Q: What is the target?

A: The toxin CcdB from Rhodobacterales, or possibly one domain of it.

Q: What is the site like?

A: It is largely hydrophobic, with polar and charged residues mixed in, and spans loops, strands and a helix near the target's C-terminus. The binder is a helical minibinder of 72 residues. All structures and binding effects described here are computed, not measured.

Q: Here are the starting sequences.

Target: MVRQFDVYQLRSRAYVLVLRNDLLEEFPLIPVASLEPLDTPYAAIRGLQPEIELGDLRLRLAPHVLATALPSELDTHIGNVPEHRDAIVRAFDVLLAGV

Binder: NEEEEDRAEVYAELGKLFDEMIEVVEKIDSPEDAIILKVLFIRLMMDADPNDPAYQEKKEDFKKFIEKIKSQ

Backbone model:
Amino acid sequence: MVRQFDVYQLRSRAYVLVLRNDLLEEFPLIPVASLEPLDTPYAAIRGLQPEIELGDLRLRLAPHVLATALPSELDTHIGNVPEHRDAIVRAFDVLLAGV
Amino acid sequence: NEEEEDRAEVYAELGKLFDEMIEVVEKIDSPEDAIILKVLFIRLMMDADPNDPAYQEKKEDFKKFIEKIKSQ
């Protein structure tokens, strides 16, 4: 079952973060945000693109790179990062404030 | 049970709001407005709790933006 803040690797090798609240587990589409390699160019705006640690992986959230996934597209489960909830929620708030 | 009632309420609300979003999508010709609309709806999906005042506030933010799009 796909859970909020799951991290999946897609067949393309890209990493995505599941955003959908667990109450919506049967909602037909799953909103995801991109998790990027740390060497990806990014806007150095405080709080906008937090680092997400998952085991030995260190990735950067891109809250402006969004997609909708079907469950079949979420290929490889990497882990779950509920400890990053506050940083993730803040990143979307920063994005909406226009910085 | 309360969890099942909360789920049903959220599904009904988000389903209605999703339909409203679809009705205005063709009117959006600004890349910025398209991103804002998507992020506002995703925030509702992230913190979907009908008993949380913050959810109600985010729902109002979404509705206000929909009305903005309709009025342009």
């Amino acid at each position: 079952m796909v859970r909020q803040f799951d991290v999946y690797q897609l067949r393309s090798r890209a990493y995505v973060l599941v955003l959908r609240n667990d109450l919506l587990e049967e909602f037909p589409l799953i909103p995801v945000a991109s998790l990027e390699p740390l060497d990806t160019p990014y806007a150095a705006i405080r709080g906008l693109q937090p680092e997400i640690e998952l085991g030995d992986l260190r990735l950067r959230l891109a809250p402006h790179v969004l997609a909708t996934a079907l469950p079949s597209e979420l290929d490889t489960h990497i882990g779950n990062v509920p400890e990053h909830r506050d940083a993730i929620v803040r990143a979307f708030d920063v994005l909406l404030a226009g910085v | 049970n309360e969890e099942e009632e909360d789920r049903a309420e959220v599904y009904a609300e988000l389903g209605k709001l999703f339909d409203e979003m679809i009705e205005v999508v063709e009117k959006i010709d600004s890349p910025e407005d398209a991103i804002i609309l998507k992020v506002l709806f995703i925030r509702l999906m992230m913190d979907a709790d009908p008993n949380d005042p913050a959810y109600q506030e985010k729902k109002e933010d979404f509705k206000k933006f929909i009305e903005k799009i309709k009025s342009q």

Each mutant changes the binder and is compared with the current lead, initially this design. Is Arg7→Ile a weaker or stronger partner for the target?

A: Apparently neither, by prediction, so the starting design stays. Arg7, in the binder's first helix, forms a salt bridge with target Glu25, whereas isoleucine only grazes target Leu23. That bridge seems dispensable here.

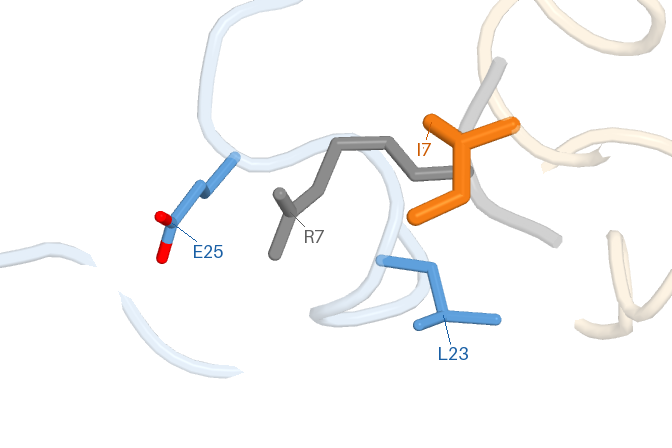
Arg7→Ile near target Leu23 and Glu25, with the old side chain gray, the new one orange and target residues blue. These views use one predicted model apiece and draw its polar contacts as dashes; a bond that most other predictions lack is treated as absent in the text.

Q: What is the predicted binding consequence of Asn1→Ser, Gly15→Ser and Ile35→Met together?

A: Improvement, and this mutant becomes the current lead. Position 1 has no lasting contact either way. Ser15, in the first helix, brushes target Phe27, and Met35, in the second, packs against target His64; neither predecessor held a steady contact. Binder Tyr11 loses its hydrogen bonds to the target backbone. Methionine's reach may help, as may replacing a flexible glycine in a helix, but the effects cannot be separated.

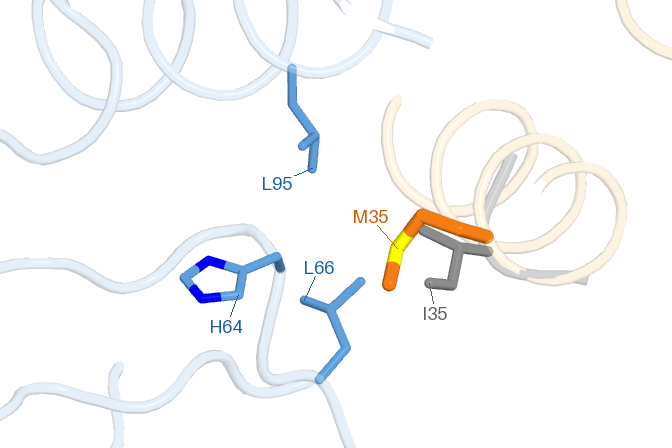
Ile35→Met with target His64, Leu66 and Leu95.

Q: Are Phe18→Lys and Ala48→Glu together expected to increase affinity?

A: No; a large decrease is expected, with no reliable bound arrangement. Phe18, in the first helix, rests against target Leu29, and Ala48, in the loop after the second, against target Leu24. Both changes put charge beside a leucine, where shedding water is probably costly, though either could be responsible.

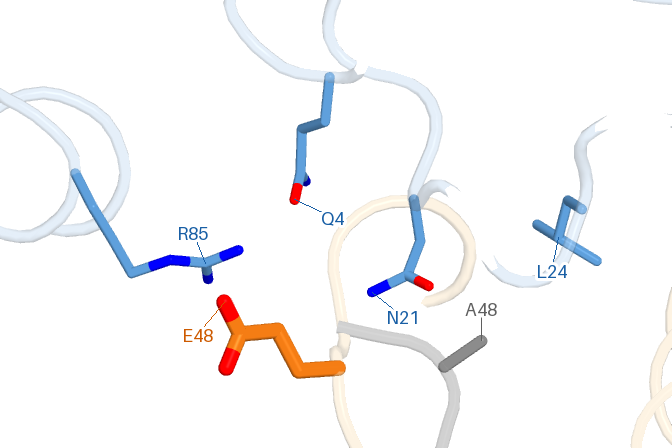
Ala48→Glu laid onto the earlier design's pose, with target Gln4, Asn21, Leu24 and Arg85.

Q: Predict the consequence of Arg7→Gln for target engagement.

A: Probably weaker engagement. In the current lead, Arg7 lies against target Leu23 and hydrogen-bonds to its backbone. Glutamine keeps the packing without the bond. That loss may matter, although isoleucine was tolerated without such a bond in the starting design.

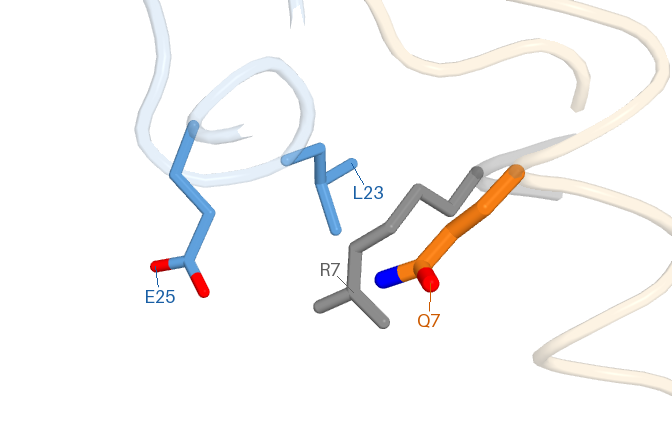
Arg7→Gln beside target Leu23 and Glu25.

Q: Any binding penalty from Met46→Gln?

A: Yes, a large predicted penalty, and the binder has no dependable placement. Met46, in the second helix, nestles among target Leu19, Val89 and Phe92 while its backbone hydrogen-bonds to target Gln4 and Asn21. Glutamine is similar in size, so the likely problem is a polar amide in a greasy pocket.

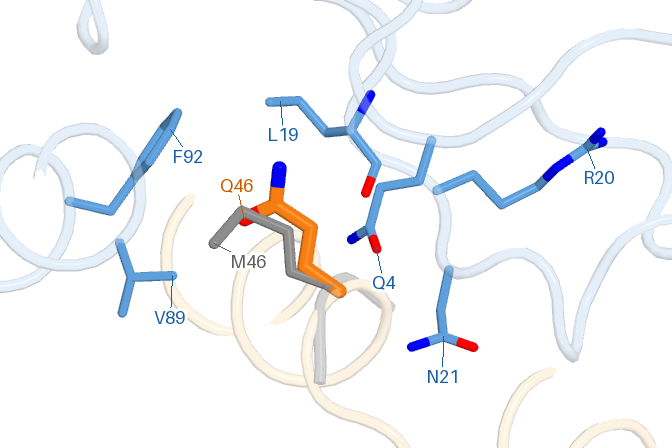
Met46→Gln laid onto the earlier design's pose, with target Leu19, Asn21, Val89 and Phe92.

Q: Is Met46→Lys a weaker or stronger partner?

A: Much weaker, the prediction suggests, again without a trustworthy pose. Lysine is long and flexible like methionine but would bring a charge into the same pocket. Both results imply that this position needs a nonpolar side chain.

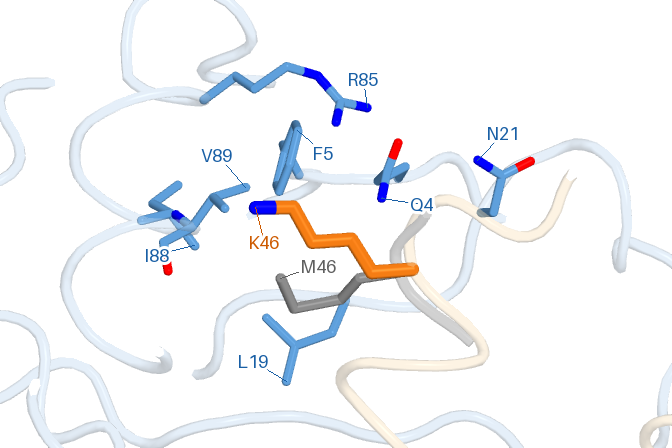
Met46→Lys laid onto the earlier design's pose, with target Phe5, Leu19, Ile88 and Val89.

Q: How would you sum up the computed effect of Glu3→Met on binding?

A: Decline. Either residue, at the start of the first helix, only skims target Leu23, so the contacts do not explain it.

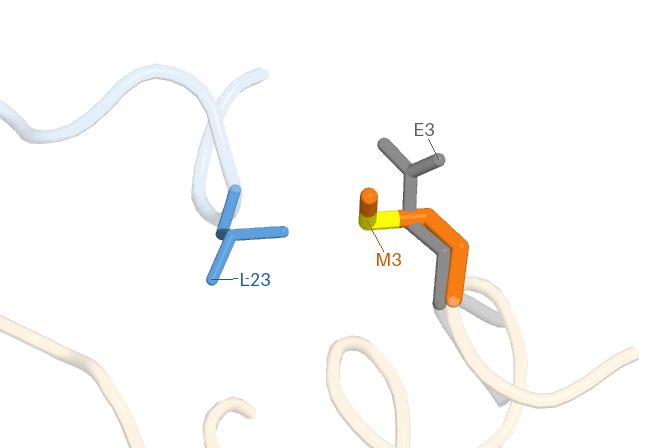
Glu3→Met near target Leu23.

Q: Should Glu3→Lys, Tyr11→Thr and Ser15→Arg together raise affinity?

A: No; little change is expected, and the current lead stays. Along the first helix, Lys3 loses the faint touch on target Leu23. Tyr11 had packed against target Phe27 and Pro28, whereas Thr11 hydrogen-bonds to the Leu23 backbone. Arg15 leans on Phe27 more fully than serine did, but binder Met45 loses its backbone bond to target Asn21. Gains and losses may cancel.

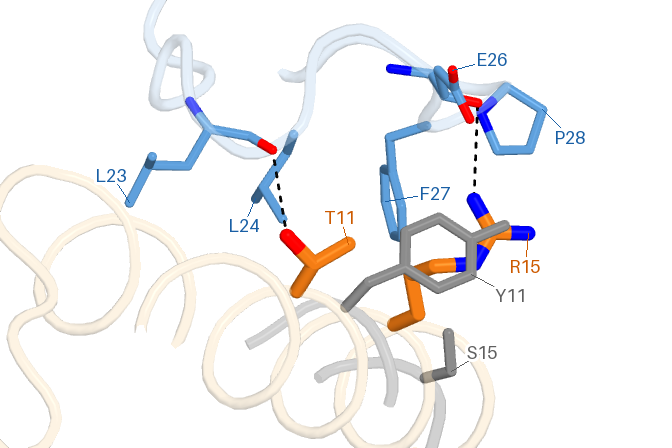
Tyr11→Thr and Ser15→Arg with target Leu23, Phe27 and Pro28.

Q: What do you predict for engagement with Leu14→Phe?

A: Probably stronger engagement, making this the current lead. Both side chains reach from the first helix to target Leu24 and Phe27. The broader aromatic ring plausibly covers this hydrophobic patch better, even though binder Arg7 loses its backbone hydrogen bond and Met35 leaves target His64.

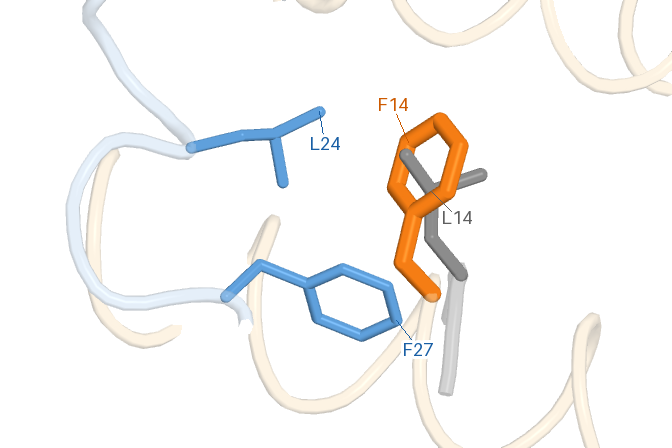
Leu14→Phe against target Leu24 and Phe27.

Q: Does Arg7→Ser carry a binding penalty?

A: Yes, a large one is predicted. Arg7 now pairs with target Glu25 and packs against Leu23, though it also sits near the like charge of target Arg3. Serine loses the salt bridge but still touches Leu23 and hydrogen-bonds to its backbone. Since isoleucine lost the bridge harmlessly earlier, the contacts do not fully explain the drop.

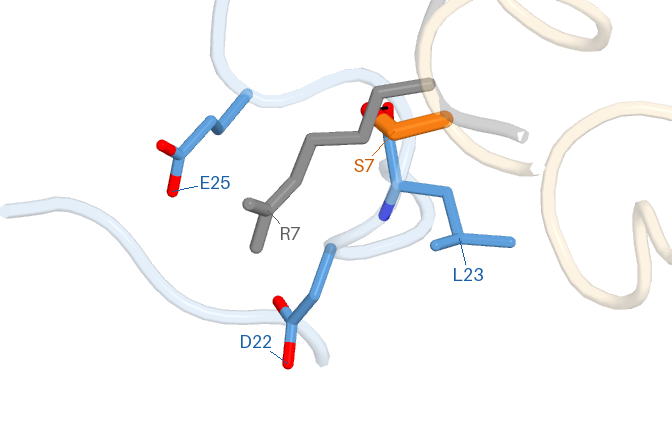
Arg7→Ser with target Asp22, Leu23 and Glu25.

Q: Do Val39→Ala and Ile42→Ala together make a weaker or stronger partner?

A: Much stronger, it appears from the prediction, and this becomes the current lead. Both lie in the second helix. Position 39 gives up target Leu95 but keeps Leu96; position 42 gives up target Leu19 and Leu66 but keeps Pro31. Meanwhile binder Met35 gains target His64 and Leu95, and Met46 gains target Ile88. Small, helix-favoring alanines may let the helix settle more snugly, though neither change can take the credit alone.

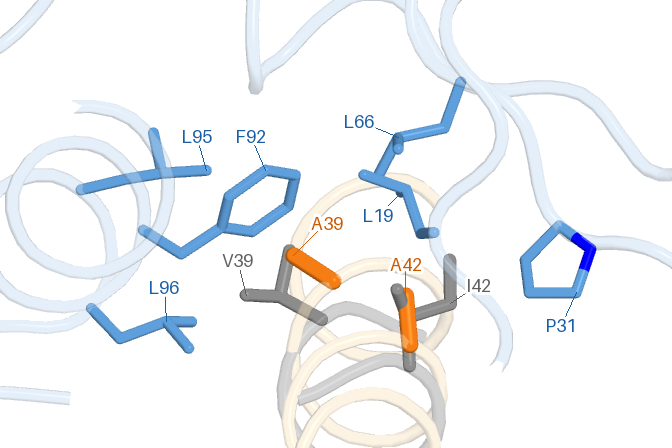
Val39→Ala and Ile42→Ala with target Leu19, Pro31, Leu66, Leu95 and Leu96.

Q: Briefly, what is the modelled binding consequence of Phe18→Pro, Asp47→Lys and Ala48→Met?

A: Steep decline, with no credible pose. In the current lead, Phe18 covers target Leu29, the backbone of Asp47 bonds to target Asn21, and Ala48 fits against Asn21 and Leu24. Proline could disrupt the first helix, lysine could repel target Arg85, and methionine could crowd alanine's space. Any of these might contribute.

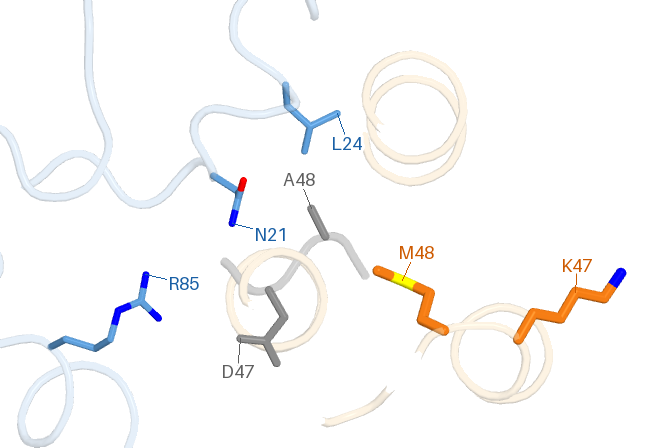
Asp47→Lys and Ala48→Met laid onto the earlier design's pose, with target Asn21, Leu24 and Arg85.

Q: Is Phe14→Leu expected to increase affinity?

A: No; a decrease is expected. Leucine keeps target Leu24 but loses Phe27, and binder Met46 loses target Ile88 and Val89. The aromatic ring is thus favored with or without the two alanines, perhaps because it helps seat the whole interface.

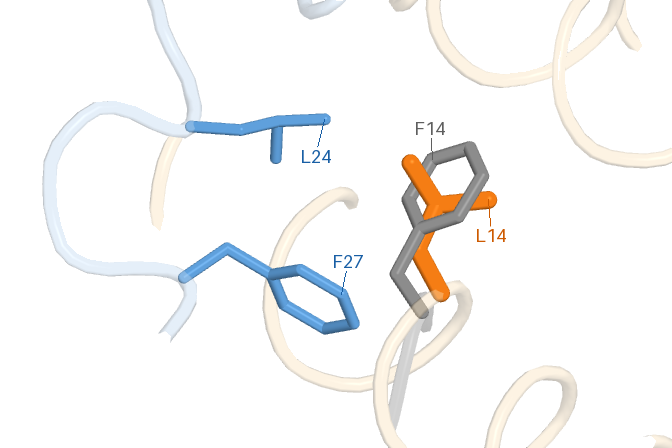
Phe14→Leu beside target Leu24 and Phe27.

Q: Predict how Arg7→Val with Ile36→Leu affects engagement.

A: Probably weaker engagement. Valine trades the salt bridge with target Glu25 for a glancing touch on Leu23. Position 36, in the second helix, meets target Val99 either way, while binder Lys38 loses target Leu66. The blame cannot be assigned to one change.

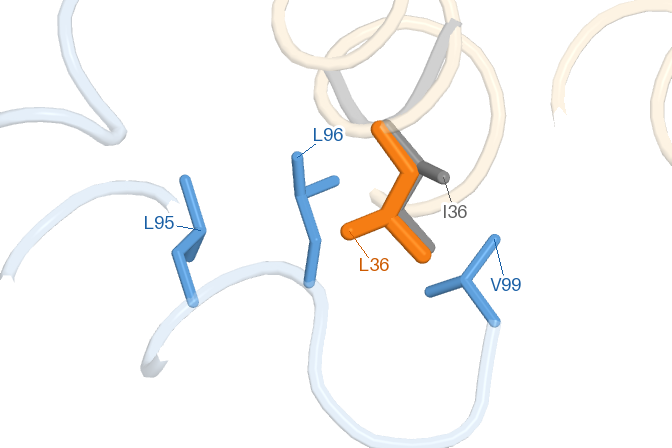
Ile36→Leu with target Leu95, Leu96 and Val99.

Q: Any penalty from Val10→Ile with Lys58→Gln?

A: Yes, a predicted binding penalty. In the first helix, Ile10 adds target Leu23 to valine's contact with Leu24. In the third, Gln58 loses lysine's slight touch on target Asp93. Extra bulk or lost charge attraction could be responsible.

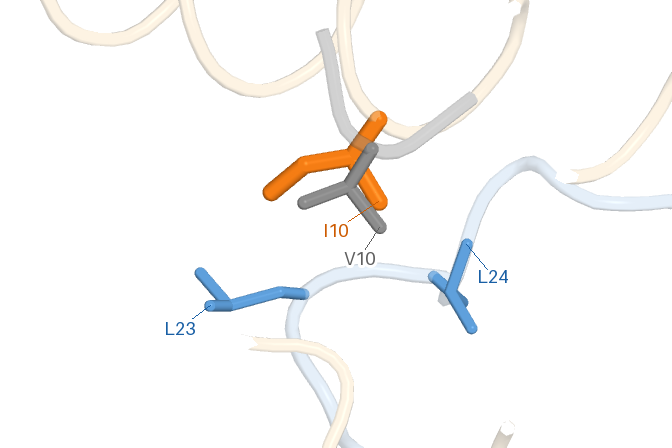
Val10→Ile against target Leu23 and Leu24.

Q: Is the mutant with Glu9→Lys, Val10→Leu and Met45→Phe a weaker or stronger partner?

A: Weaker, by prediction. Position 9 makes no stable contact before or after, and Leu10 adds target Leu23. Phe45, in the second helix, keeps methionine's packing against target Arg20, Leu24, Phe27 and Pro31, and its backbone bond to Asn21. However, binder Asp47 and Ala48 both lose Asn21, and Ala48 also loses Leu24. The rigid ring may displace these neighbors, though it was not tried alone.

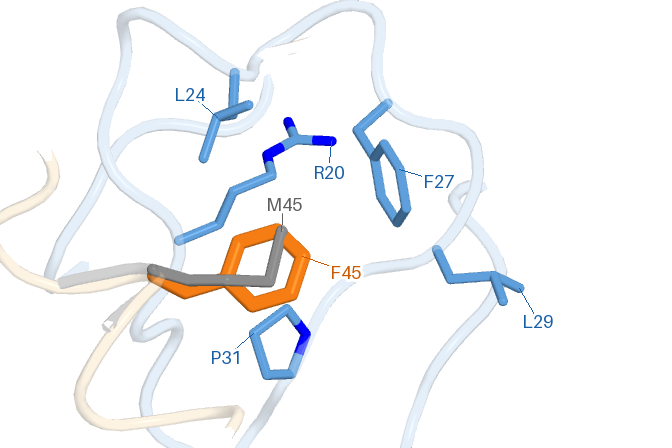
Met45→Phe among target Arg20, Leu24, Phe27, Leu29 and Pro31.

Q: Which design is best overall?

A: The one carrying Asn1→Ser, Leu14→Phe, Gly15→Ser, Ile35→Met, Val39→Ala and Ile42→Ala. It is predicted to bind far better than the starting design, with a confidently modelled interface.

Its sequence: SEEEEDRAEVYAEFSKLFDEMIEVVEKIDSPEDAMILKALFARLMMDADPNDPAYQEKKEDFKKFIEKIKSQ

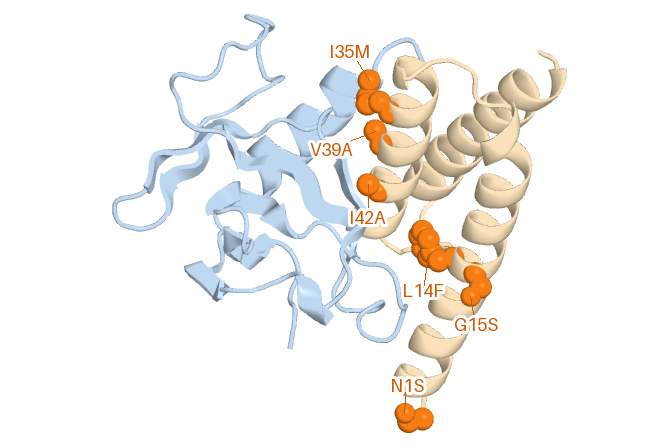
The final complex, with the target pale blue, the binder pale orange and side chains that differ from the start as orange spheres.

Q: What does this target want from a binder?

A: The predictions favor a close-fitting hydrophobic face on the first two helices. Binder Met46 fills the pocket of target Leu19, Ile88, Val89 and Phe92, while Phe14 and Met45 cover target Leu24 and Phe27. Binder Phe18 and Met35 extend the nonpolar contact, and the backbone from 45 to 47 hydrogen-bonds to target Asn21.

Small side chains are favored at binder positions 39 and 42, taken as a pair. Ala48 and Val10 are best kept, though their replacements came only alongside other changes. Arg7 and Arg43 pair with target Glu25 and Asp93, and no replacement for Arg7 improves on it.

Above all, the predictions argue against polar or charged side chains at position 46. They also discourage serine or glutamine at 7 and, less conclusively, charge or proline at 18 and charge or bulk at 48.